Engineer: The target is the phosphocarrier protein HPr from Bacillaceae: MIERQITISIENGLHARPAAELVKKLNQFKSTVSFYDGEKKINPKSVLSMMTSSIKQGQTIRVVVDGIDEEETMDWLTNNL

The starting binder is an antibody Fv: VH: EVQLVQSGAEVKKPGASVKVSCKASGYTSNGFFMYWVRQAPGQGLEWIGEIFVLIGLTLFNEKFKSRATLTVDTSTSTAYLELSSLRSEDTAVYYCAREDDDIYWGQGTLVTVSS VL: DIQMTQSPSSLSASVGDRVTITCKASQNIYFFLAWFQQKPGKAPKGLIRSADTLLSGVPSRFSGSGSGTDFTLTISSLQPEDFATYYCQQNASYPQTFGQGTKVEIK

What does the site look like?

Analyst: I'll mark binder residues HC or LC for heavy or light chain, numbered sequentially along each chain; unmarked residues are the target's. The site is largely helical. Arg17 forms salt bridges with HC Glu50 and HC Glu99, while HC Phe33 and HC Phe52 together cover Ala16, Ala20, Val47 and Met51. The aromatic residues of CDR-L1 lie across a second patch that includes Ile10, Leu22 and Trp76. All structures and binding outcomes here are computed, not measured.

Engineer: The first round changes LC Phe31 to Met and LC Ser50 to His. The phenylalanine touches Glu21, Leu22, Lys25, Trp76 and Asn80, and the serine hydrogen-bonds to Glu21. Does the pair do anything to binding?

Analyst: Yes, it greatly weakens predicted binding, so the start remains our working design. No reliable pose emerges. Losing the ring or crowding the serine's space could be responsible, but this round cannot separate them.

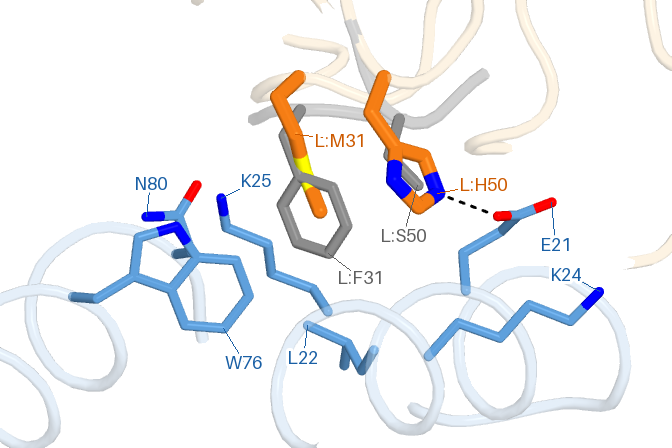
LC Phe31 to Met and LC Ser50 to His near Glu21, Leu22 and Trp76, with old side chains gray, new ones orange and target residues blue. Dashes in these pictures mark polar contacts in a single prediction; the text goes by what most predictions agree on, which may be fewer bonds.

Engineer: LC Tyr30, in CDR-L1, rests against Ser9, Ile10 and Asn80. With LC Tyr30 to Phe, would the complex be more or less stable?

Analyst: About equally stable in the prediction, and tyrosine stays. Phenylalanine touches the same three residues, which suggests the hydroxyl adds little.

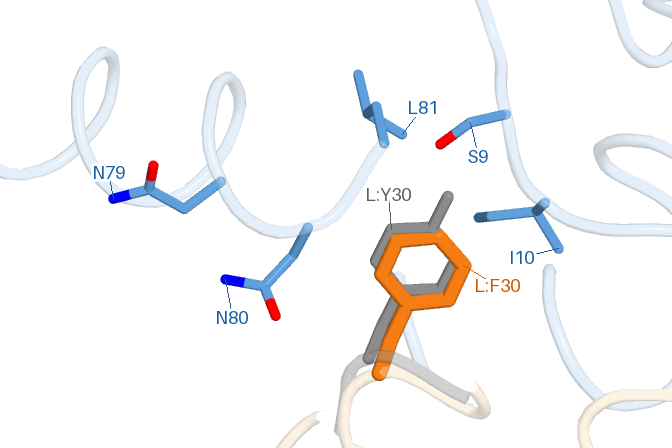
LC Tyr30 to Phe beside Ser9, Ile10 and Asn80.

Engineer: HC Glu99, in CDR-H3, pairs with Arg17 but also sits near the like-charged Glu21. Say whether HC Glu99 to Arg raises binding.

Analyst: It doesn't; predicted binding falls sharply, with no dependable pose. Reversing the charge probably turns attraction to Arg17 into repulsion.

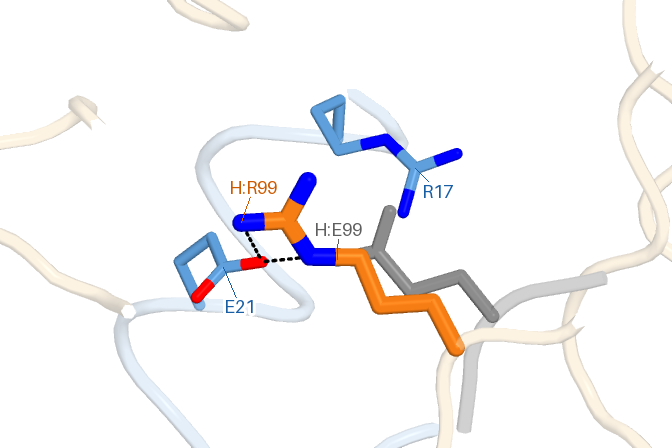
HC Glu99 to Arg with Arg17 and Glu21.

Engineer: Take the same glutamate, bridged to Arg17. Is HC Glu99 to Asp an improvement over the working design?

Analyst: Yes, a large predicted improvement, and it is carried forward. Aspartate keeps the salt bridge and is still near Glu21. Elsewhere, HC Leu57 meets Ala16 and the HC Asp100 backbone hydrogen-bonds to Lys24. Arg17 loses its packing with HC Tyr35 and HC Glu50 and its hydrogen bond with LC Gln96, and now lies near the positive LC Arg49. The shorter acid may let the loops settle better, though these mixed shifts give no single explanation.

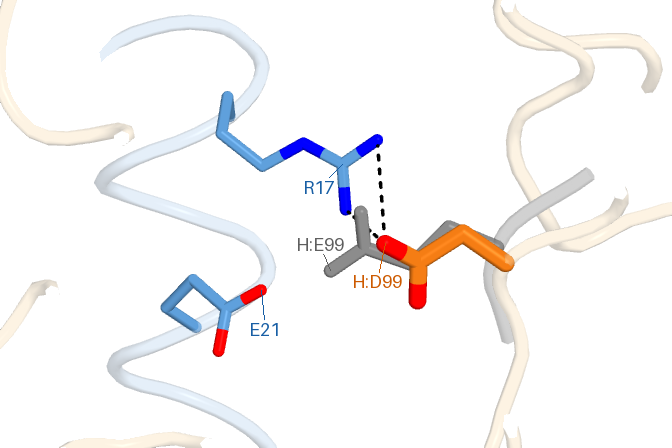
HC Glu99 to Asp with Arg17 and Glu21.

Engineer: Next come HC Phe33 to Asp and LC Asn91 to Asp. The CDR-H1 ring covers Ala16, Arg17, Ala20 and Met51; the CDR-L3 asparagine touches Arg17 and hydrogen-bonds to Glu21. True or false: this variant would outperform the working design.

Analyst: False, it is predicted to underperform badly. LC Asp91 gains a salt bridge to Arg17 but sits near the negative Glu21, and HC Asp33 holds no lasting contact. The pose shifts, and CDR-H2 loses contacts with Ala16, Val47 and Leu48. Lost nonpolar packing plausibly outweighs the new bridge, though either change could contribute.

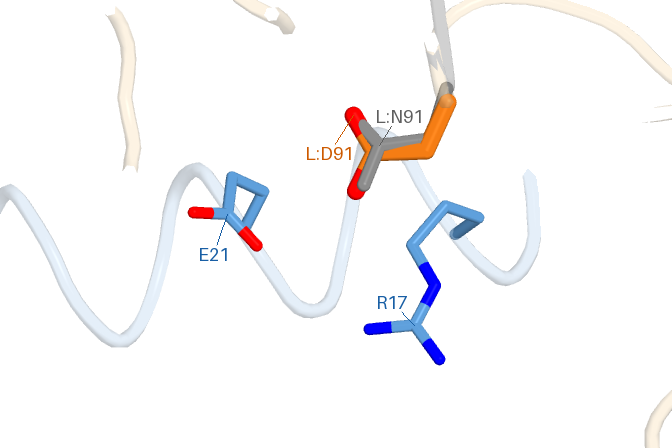
LC Asn91 to Asp with Arg17 and Glu21.

Engineer: Does HC Phe33 to Arg alone, replacing that ring over Ala16, Arg17, Ala20 and Met51, affect binding at all?

Analyst: Yes, modelled binding is far weaker. The binder adopts a different pose, with the arginine against the similarly charged Lys24. A positive side chain seems ill suited to a mostly nonpolar patch beside Arg17.

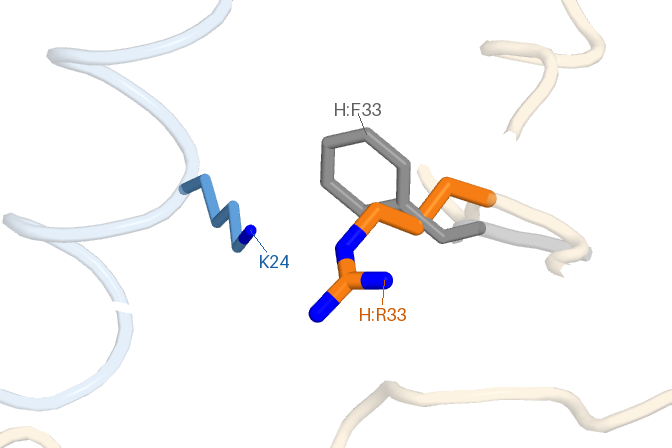
HC Phe33 to Arg near Lys24, with the old binder laid onto the new pose.

Engineer: HC Ile55, in CDR-H2, only grazes Met51. The framework residue LC Arg49 bridges to Glu21, leans on Lys24 and lies near Arg17. Would HC Ile55 to Trp with LC Arg49 to His make the complex more or less stable?

Analyst: More stable, by the prediction, and both join the working design. The tryptophan lies against Met51 and Thr52. The histidine still touches Lys24, giving up the Glu21 bridge but also the close approach of positive charges. HC Asp99 gains a bridge to Lys24, while HC Leu57 and HC Leu59 leave Ala16. Added packing and reduced repulsion may both help, but neither change is tested alone.

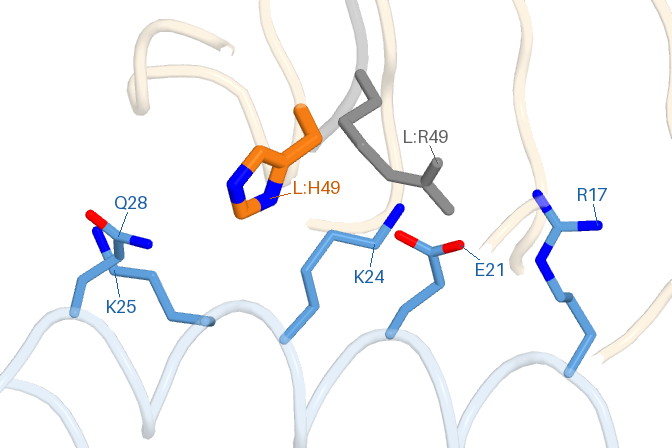
LC Arg49 to His among Arg17, Glu21 and Lys24.

Engineer: LC Gln96, in CDR-L3, now rests against Arg17. Say whether LC Gln96 to Asp raises binding.

Analyst: It doesn't; it lowers computed binding a great deal. The pose is different, and the aspartate finds no consistent partner. An acid can attract arginine, but this one may be too short to reach it.

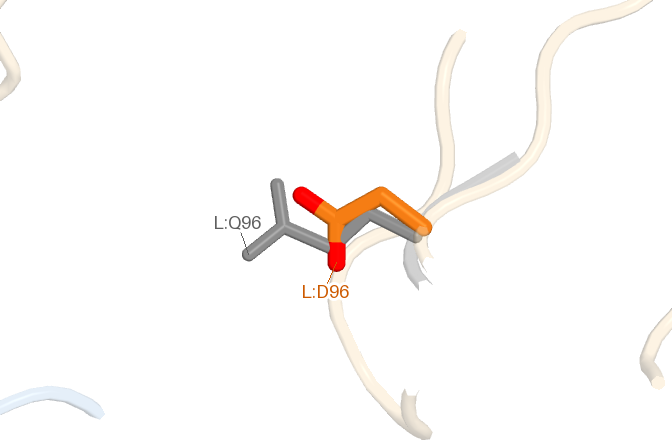
LC Gln96 to Asp, with the old binder laid onto the new pose.

Engineer: LC Phe31 sits against Leu22, Trp76 and Asn80. Is LC Phe31 to Leu an improvement?

Analyst: No, it's a long step backward in predicted binding, and the binder cannot be placed with confidence. Leucine is also nonpolar, so this patch probably needs the ring's size and flat shape.

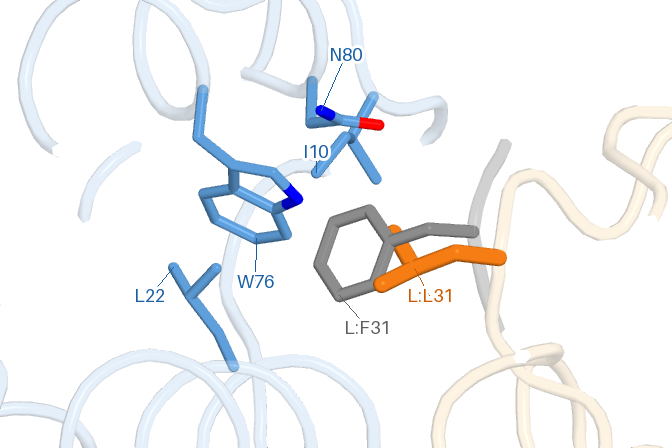
LC Phe31 to Leu with Leu22, Trp76 and Asn80.

Engineer: Now LC Tyr30 to Trp and LC Thr53 to His. The tyrosine touches Ser9 and Ile10 and hydrogen-bonds to the backbone of Ser9 and Glu11. The CDR-L2 threonine hydrogen-bonds to Lys25 and touches Gln28. True or false: the pair would outperform the working design.

Analyst: False, they are predicted to tie, so neither change is kept. Tryptophan covers Ser9, Ile10 and Glu11 and hydrogen-bonds to Ser9, while histidine hydrogen-bonds to Gln28. These look like even trades, although opposing effects could be cancelling.

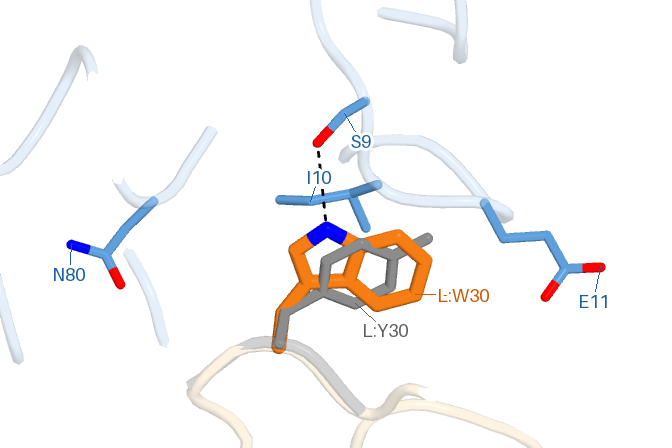
LC Tyr30 to Trp beside Ser9, Ile10 and Glu11.

Engineer: HC Asp99 bridges to both Arg17 and Lys24, with Glu21 nearby. Does HC Asp99 to Ile do anything to binding?

Analyst: Yes, it is expected to weaken it severely, and no trustworthy pose appears. Isoleucine can form neither salt bridge. Together with the arginine result, that points to a need for negative charge here.

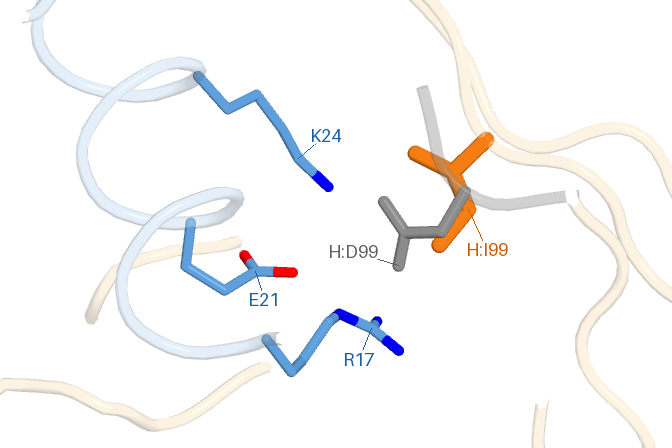
HC Asp99 to Ile with Arg17, Glu21 and Lys24, the variant laid onto the earlier design's pose.

Engineer: HC Thr58, in CDR-H2, has no regular contact with the target. With HC Thr58 to Leu, would the complex be more or less stable?

Analyst: More stable, as modelled, so leucine enters the working design. It has no regular target contact either, though LC Asn91 picks up packing against Arg17. The contacts don't explain the gain; an indirect effect on loop shape is possible.

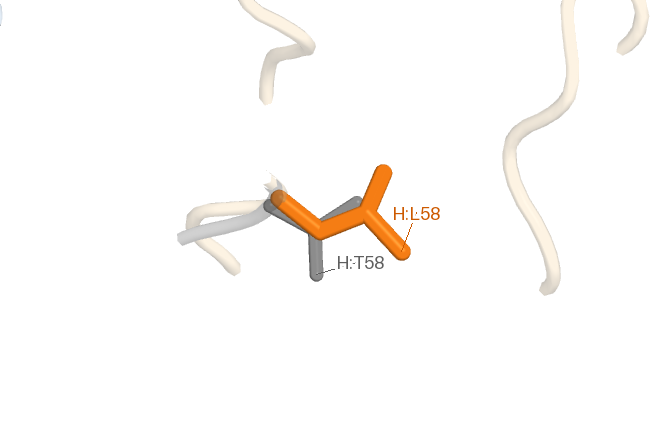
HC Thr58 to Leu, with no target residue close enough to draw.

Engineer: LC Thr53 still hydrogen-bonds to Lys25 and touches Gln28. Say whether LC Thr53 to Asn raises binding.

Analyst: It doesn't; it lowers predicted binding. Asparagine keeps the hydrogen bond and lies against Lys25, but loses Gln28. That contact may matter, since threonine and histidine both make it.

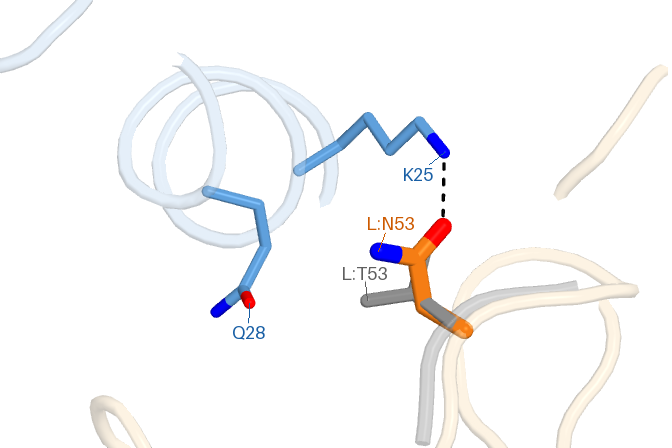
LC Thr53 to Asn with Lys25 and Gln28.

Engineer: LC Tyr30 now lies on Ile10 and hydrogen-bonds to the Glu11 backbone. Is LC Tyr30 to Ile an improvement?

Analyst: No, the prediction is a big step backward. Isoleucine touches Ile10 and Asn80 without the hydrogen bond. Phenylalanine does without a hydroxyl at no clear cost, so the missing ring is the likelier cause.

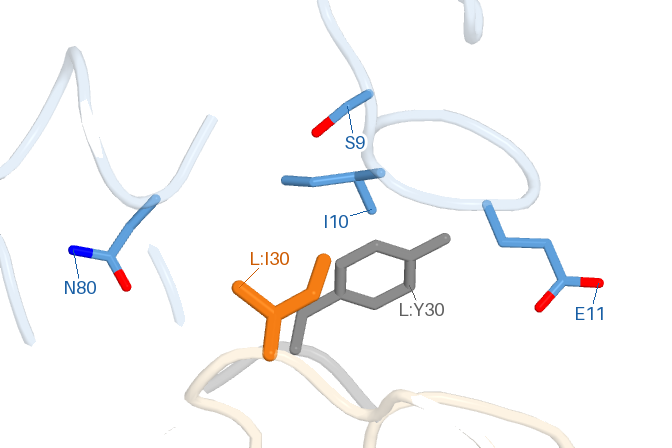
LC Tyr30 to Ile beside Ile10, Glu11 and Asn80.

Engineer: LC Phe31 to Tyr adds a hydroxyl to the ring that meets Leu22, Trp76 and Asn80. True or false: it would outperform the working design.

Analyst: False, it is predicted to fall far short. Tyrosine keeps Trp76 and Asn80 but loses Leu22. The polar hydroxyl probably fits poorly in this nonpolar spot and displaces the ring.

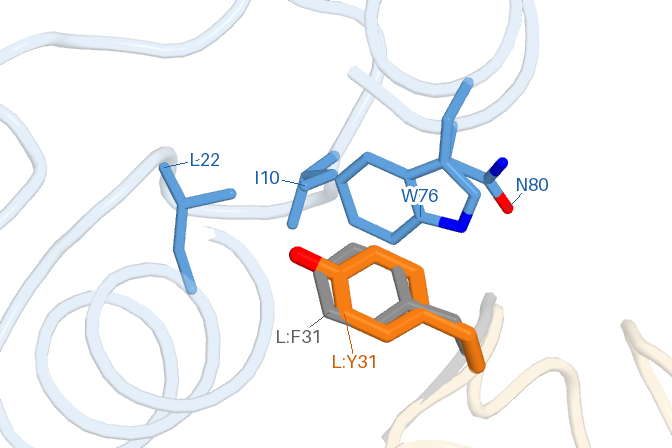
LC Phe31 to Tyr with Leu22, Trp76 and Asn80.

Engineer: HC Phe33 still covers Ala16, Arg17, Ala20 and Met51, while HC Ile103, in CDR-H3, just brushes Lys24. Do HC Phe33 to Lys and HC Ile103 to Trp together affect binding?

Analyst: Yes, computed binding is much weaker, with no credible pose. That fits the other charged replacements of HC Phe33, although the bulky tryptophan may share the blame.

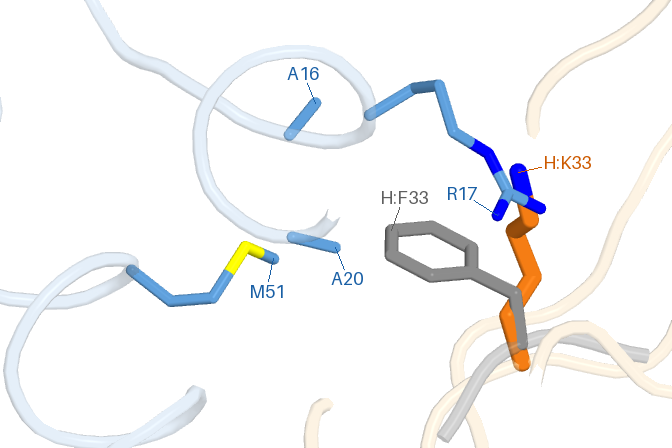
HC Phe33 to Lys with Ala16, Arg17, Ala20 and Met51, the variant laid onto the earlier design's pose.

Engineer: Return to the tyrosine on Ile10 and the Glu11 backbone. Would LC Tyr30 to Thr leave the complex more or less stable?

Analyst: Less stable, in the prediction. Threonine makes no lasting target contact, and LC Asn91 loses its packing against Arg17. Ring loss again seems the likely cause, though the contacts don't explain why threonine costs less than isoleucine.

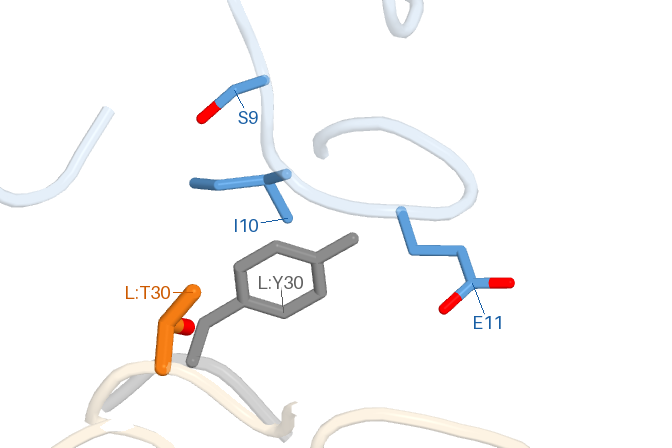
LC Tyr30 to Thr beside Ser9, Ile10 and Glu11.

Engineer: HC Glu50, in CDR-H2, forms a salt bridge with Arg17. Say whether HC Glu50 to Tyr raises binding.

Analyst: It doesn't; predicted binding drops steeply, and the pose is unresolved. A bulky neutral ring removes one of Arg17's charge partners and may crowd it too.

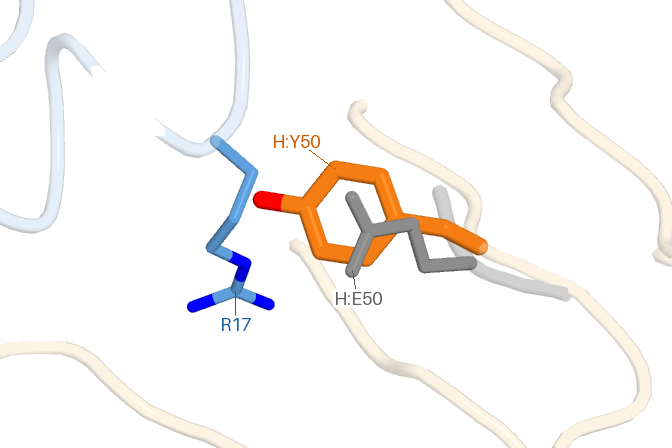
HC Glu50 to Tyr with Arg17, the variant laid onto the earlier design's pose.

Engineer: Which design ranks best overall?

Analyst: The one carrying HC Ile55 to Trp, HC Thr58 to Leu, HC Glu99 to Asp and LC Arg49 to His. It is predicted to bind far better than the start, with a confidently modelled interface. Its sequence is: VH: EVQLVQSGAEVKKPGASVKVSCKASGYTSNGFFMYWVRQAPGQGLEWIGEIFVLWGLLLFNEKFKSRATLTVDTSTSTAYLELSSLRSEDTAVYYCARDDDDIYWGQGTLVTVSS VL: DIQMTQSPSSLSASVGDRVTITCKASQNIYFFLAWFQQKPGKAPKGLIHSADTLLSGVPSRFSGSGSGTDFTLTISSLQPEDFATYYCQQNASYPQTFGQGTKVEIK

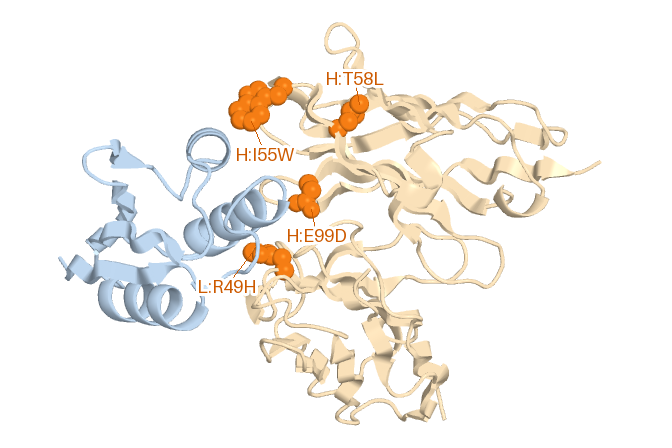
The whole final complex, with the target pale blue, the binder pale orange and side chains that differ from the start as orange spheres.

Engineer: What does this target want from a binder?

Analyst: The predictions favor two acids around Arg17: HC Glu50 and HC Asp99, where aspartate does much better than glutamate. They also favor rings on the neighboring patches, with HC Phe33 over Ala16, Ala20 and Met51, and LC Phe31 against Leu22 and Trp76. LC position 30, beside Ile10, appears to accept different aromatic side chains, while LC Thr53 suits Lys25 and Gln28. HC Trp55 near Met51 and LC His49 near Lys24 are favored as a pair, and HC Leu58 helps for reasons the contacts leave open.

They argue against charge at HC position 33, removing either acid, dropping the ring at LC position 30, and even close substitutes such as leucine or tyrosine for LC Phe31. Extra acids near Arg17 also fare poorly in predicted binding, at LC position 96 alone and at LC position 91 within a pair, so a complementary charge seems useful only where it is well placed.